The target was D-ribose pyranase from Bacillus licheniformis.

Target sequence: MKKHGILNSHIAKLLADLGHTDTIVIADAGLPVPPGVPKIDLALTLGTPGFREVTKLIADEMVVEKVTAAQEIESVNPGQAAFLKAEFSNQKIDYIPHEAFKKATSQAKAVIRTGEATPYANCILHAGVIF

Starting minibinder sequence: GNNSEADAEREEYLQDLRYVQATLQAALDRYLANGGKDVPPQFLEYLRHEIAEVKAMIEELEQ

All structures and binding effects described here were computed, and only experiments could confirm them.

The first candidate changed D to E at position 16, in the binder's first helix, and was predicted to bind more tightly. D16 had formed salt bridges with the target's K39 and R113. E16 kept them, while also packing against target V33 and hydrogen bonding to its backbone. The extra methylene probably gave the same charge a more useful reach. This became the working design.

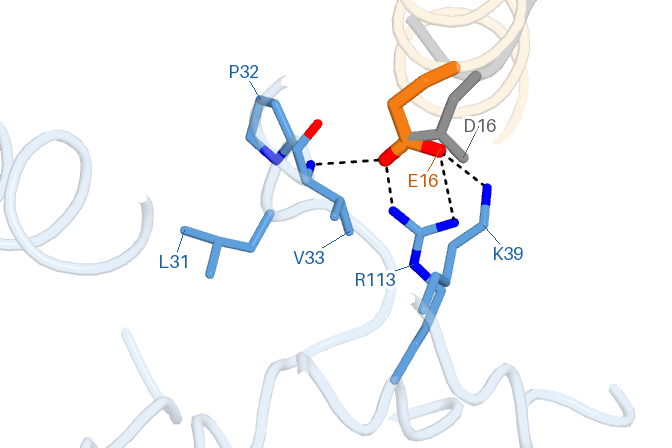
D to E at position 16 near target V33, K39 and R113, with the old side chain gray, the new one orange and target residues blue. Dashes in these pictures mark polar contacts in a single prediction; the text counts only contacts that most of the models share.

Changing A to E at position 27, further along that helix, ranked far lower. A27 had rested against the target's L46, but with glutamate the binder could not be placed reliably. A charge was probably unwelcome beside leucine, though the uncertain model could not establish this. The working design kept A27.

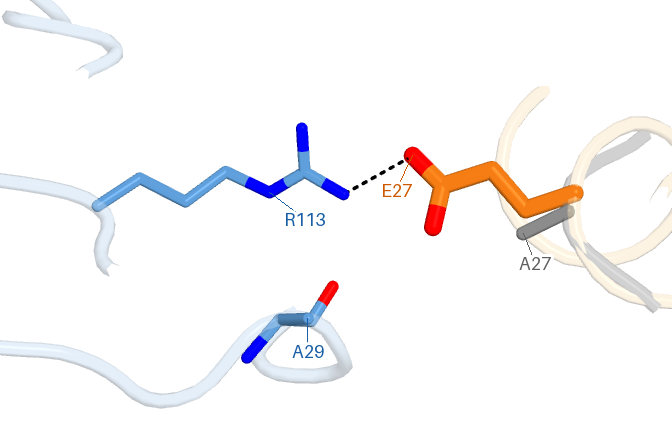
A to E at position 27, with the old binder laid onto the new pose and target A29 and R113 drawn.

In the second helix, Y to K at position 46 was expected to hurt greatly. The tyrosine had lain against target P119 and Y120, whereas lysine touched V76 and Y120. Binder Y13 also lost target P34, and binder F43 lost V76. A flexible, charged chain seemed a poor substitute for a ring against proline, so tyrosine stayed.

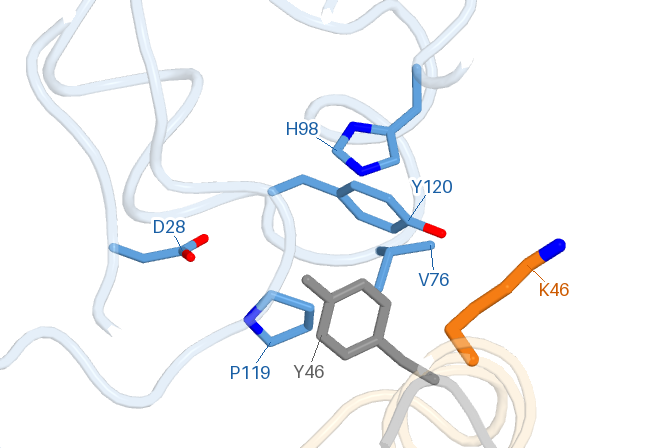
Y to K at position 46, with target V76, P119 and Y120.

The next candidate combined A to L at position 26 with R to I at position 30, and ranked about level. In the first helix, L26 settled against target L46, which alanine had only grazed. I30, however, gave up arginine's hydrogen bond to that residue's backbone and most of its packing. Gain and loss may have cancelled, and neither replacement was kept.

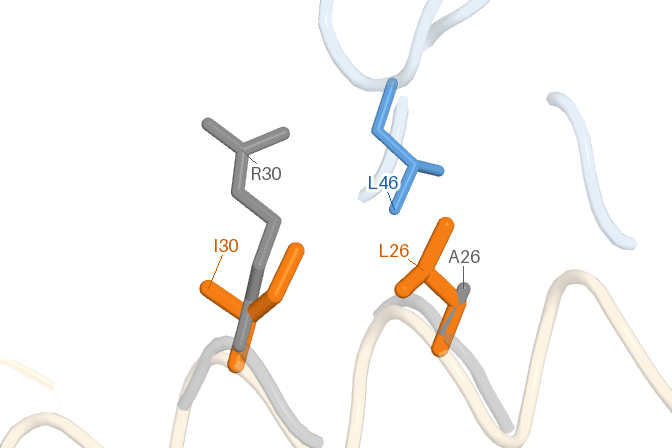
A to L at position 26 and R to I at position 30, beside target L46.

A to I at position 27 was predicted to improve binding slightly. Isoleucine preserved alanine's contact with target L46 and also reached A117, suggesting that a larger nonpolar side chain better filled the space between these loop residues. I27 joined the working design.

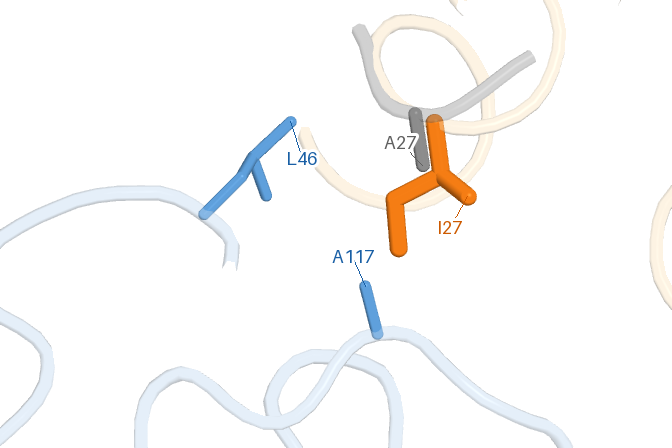
A to I at position 27, with target L46 and A117.

Pairing V to N at position 20 with F to W at position 43 left predicted binding about the same. In the first helix, N20 still touched target P32 but exchanged valine's packing on G30 for a backbone hydrogen bond. In the second, W43 made a similar exchange at target V76. Binder Y19 and T23 gained hydrogen bonds to target R113, while E16 lost its salt bridge there and its hydrogen bond to V33. The pair was set aside.

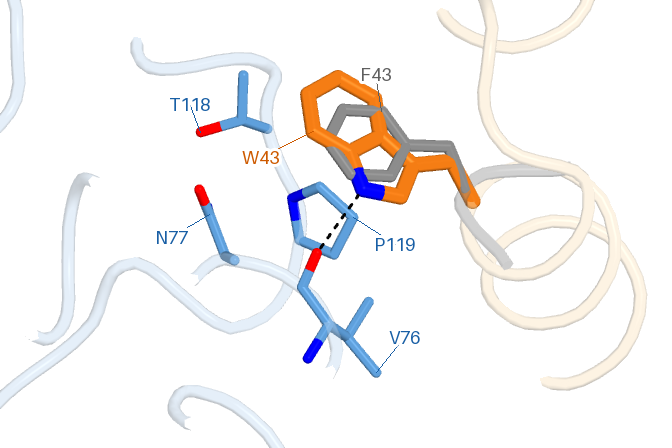
F to W at position 43, with target V76, N77, T118 and P119.

Y to G at position 19, in the first helix, was expected to make little difference. The ring's packing against target R113 disappeared, as did E16's salt bridge to it. New hydrogen bonds may have compensated, running from binder T23 to R113 and from binder R30 and Y31 to the target's backbone. The working design retained Y19.

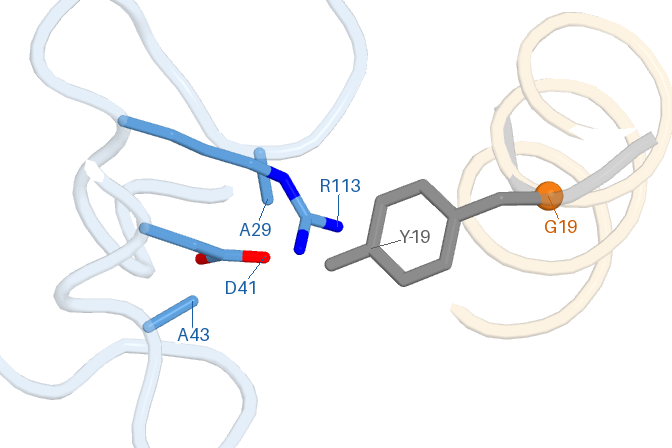
Y to G at position 19, with target A29, D41, A43 and R113.

A candidate carrying Y to L at position 13 and F to Y at position 43 was expected to be a far weaker binder. Y13, in the first helix, had covered target P34 and P35, while F43 had met V76, T118 and P119. No dependable bound arrangement emerged, so the contacts could not show which replacement was responsible. Both were dropped.

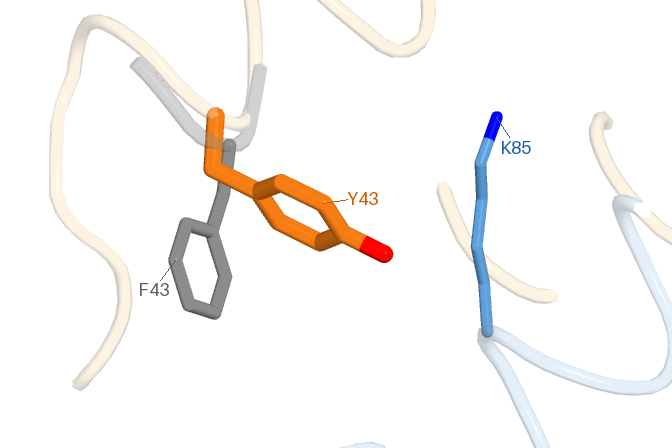
F to Y at position 43, with the old binder laid onto the new pose and target K85 drawn.

On its own, F to W at position 43 ranked slightly higher. Like phenylalanine, tryptophan packed against target T118 and P119, but it also hydrogen bonded to the backbone of V76, which a ring without an NH cannot do. Binder Y31 gained a hydrogen bond to the backbone of target A117 as well. W43 was carried forward, and the result suggested that N20 had earlier offset its small benefit.

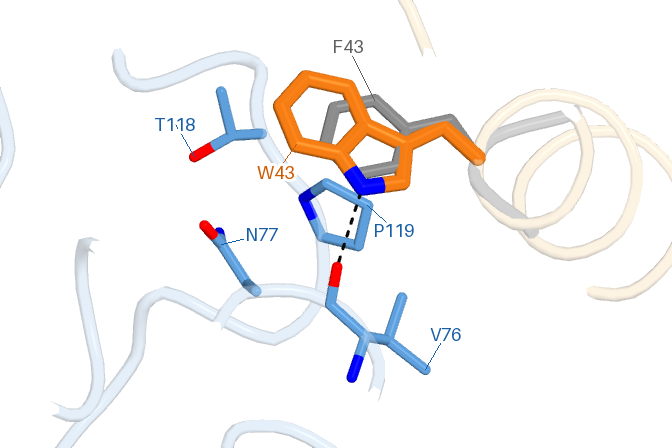
F to W at position 43, beside target V76, T118 and P119.

With Y to W at position 46, predicted binding was essentially unchanged. The larger ring kept target P119 and Y120 and extended to A117 and T118. Wider contact brought no evident advantage, perhaps because tyrosine already covered the surface that mattered. Y46 remained.

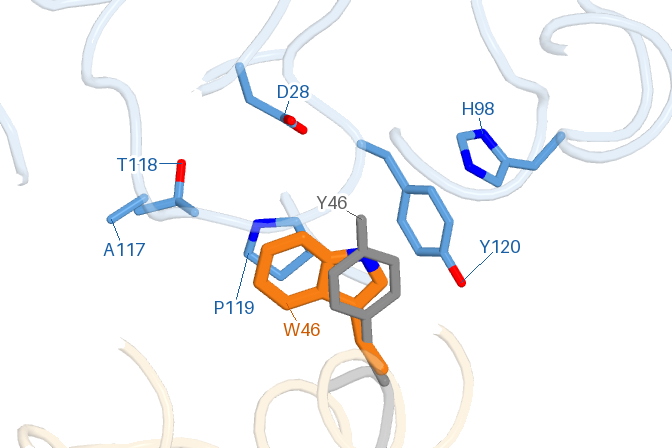
Y to W at position 46, with target A117, T118, P119 and Y120.

Together, Y to A at position 19 and I to V at position 27 were predicted to impair binding severely. A19 no longer reached target R113, and V27 touched L46 but not A117. Binder E16 also lost its hydrogen bond to V33 and its salt bridge to R113. Since glycine at 19 had been tolerated, and alanine at 27 had been only slightly behind isoleucine, the large drop may have come from trimming both at once. Neither was adopted.

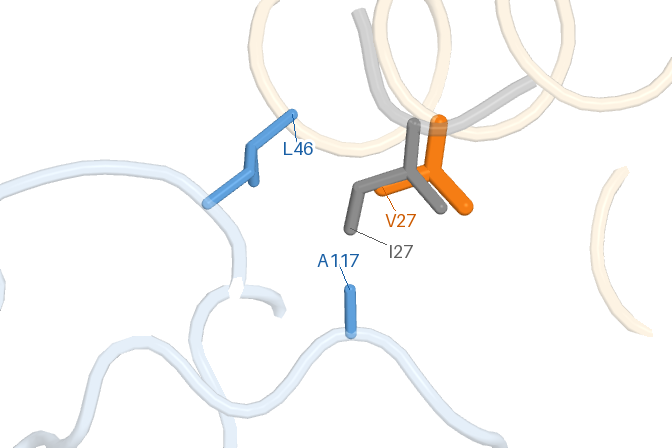
I to V at position 27, with target L46 and A117.

The candidate with Y to I at position 19 and Y to M at position 46 was predicted to bind more weakly. I19 only brushed target K39 and R113, and E16's salt bridge to R113 was lost. M46 kept tyrosine's partners, target P119 and Y120, though possibly with a less snug fit than a flat ring. The effects could not be separated, and both tyrosines stayed.

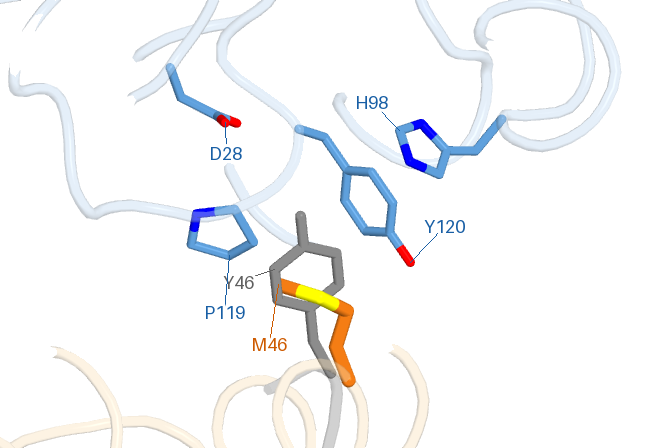
Y to M at position 46, with target D28, H98, P119 and Y120.

E to P at position 5 ranked about the same as the working design. Neither residue made lasting contact with the target, although binder Y19 lost its packing against R113. Proline was probably tolerated because it sat near the start of the helix. It was not retained.

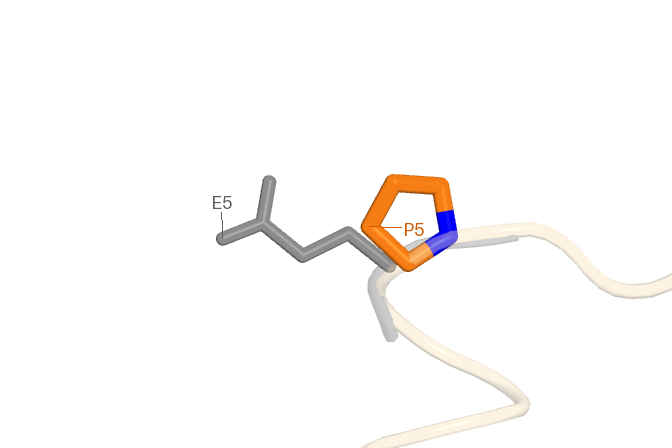
E to P at position 5, with no target residue near enough to draw.

Combining Y to R at position 19 with I to L at position 27 was expected to hurt. Leucine kept isoleucine's contacts with target L46 and A117. Arginine gave up the ring's packing on target R113 and brought a positive charge near K39, while E16 again lost its bridge to R113. Repulsion was a plausible cause, but leucine's different shape could also have contributed. The candidate was discarded.

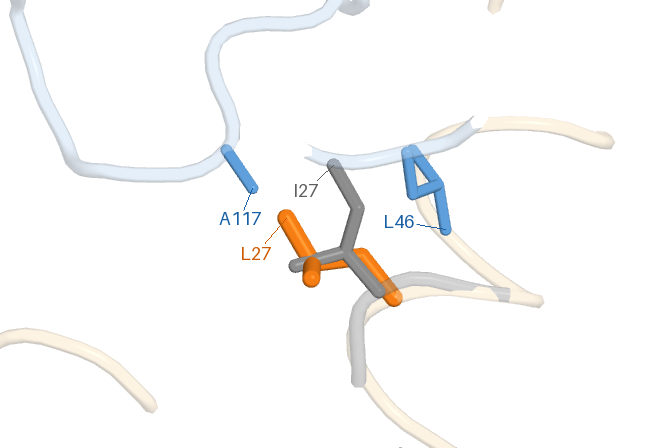
I to L at position 27, with target L46 and A117.

In the second helix, L to A at position 47 together with E to S at position 53 was expected to give a stronger binder. Position 47 had no stable target contact before or after. E53 had sat near the target's similarly charged E99, whereas the neutral S53 just grazed K102. Relief of repulsion was a reasonable explanation, although neither replacement was tried alone. Both entered the working design.

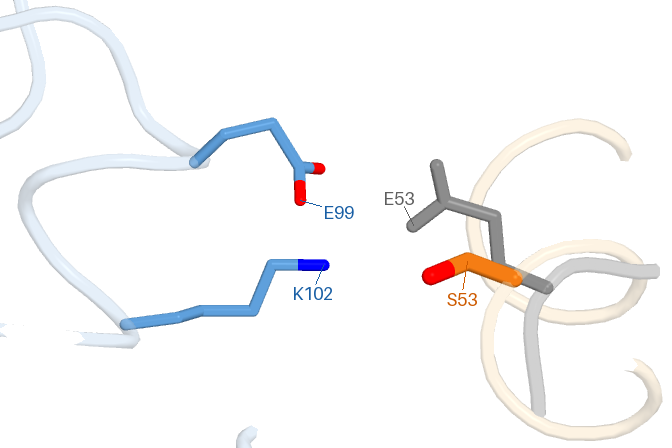
E to S at position 53, with target E99 and K102.

E to I at position 9, early in the first helix, was expected neither to help nor to hurt. Glutamate had leaned on target P35, and isoleucine scarcely reached it, suggesting that this contact mattered little. E9 was kept.

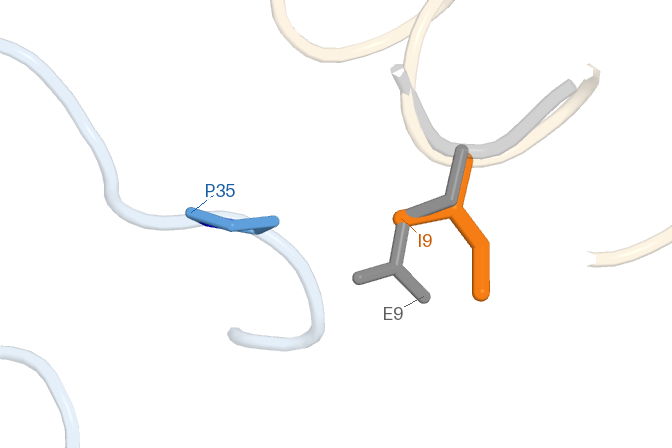
E to I at position 9, beside target P35.

Tried alone, A to L at position 26 left the ranking much as it was. Both side chains merely skimmed target L46, and binder E9 lost its contact with P35. The added bulk apparently found nothing to fill, so alanine stayed.

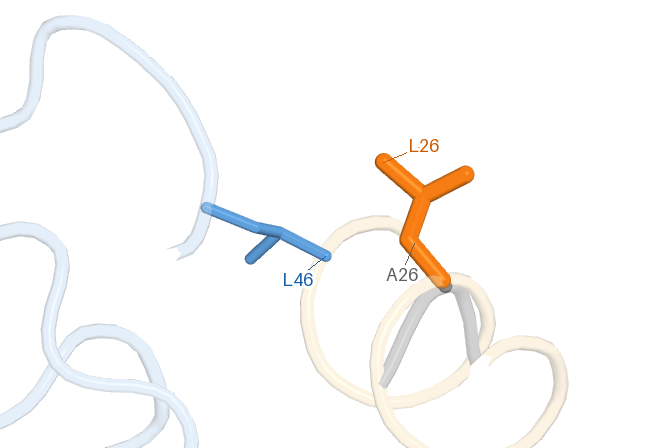
A to L at position 26, beside target L46.

The best design overall carried D to E at position 16, A to I at 27, F to W at 43, L to A at 47 and E to S at 53. It ranked far higher than the start, and its interface was modelled with confidence.

Final sequence: GNNSEADAEREEYLQELRYVQATLQAILDRYLANGGKDVPPQWLEYARHEIASVKAMIEELEQ

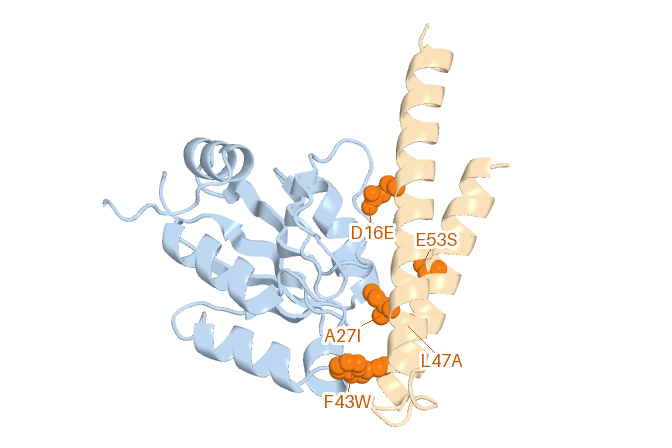
The whole final complex, with the target pale blue, the binder pale orange and side chains that differ from the start as orange spheres.

Against this target, the predictions favored nonpolar packing on loops, supported by backbone hydrogen bonds and matched charges. On the binder's first helix, they preferred glutamate at 16, reaching target V33, K39 and R113, and isoleucine at 27, spanning L46 and A117. Around these, binder Y13 covered target P34 and P35, and binder V20, T23 and L24 lined the loop from A29 to P32. On the second helix, they favored aromatic rings: tryptophan at 43 against target V76, T118 and P119, and tyrosine or tryptophan at 46 against P119 and Y120. Small, neutral serine at 53, paired with alanine at 47, was preferred to the version with glutamate near target E99.

The predictions argued against glutamate at 27 and lysine at 46, both charges at largely nonpolar sites. From paired replacements only, they also cautioned against shrinking 19 and 27 together, combining leucine at 13 with tyrosine at 43, and placing a positive charge near target K39. Extra bulk at 26 or 46 offered no predicted gain.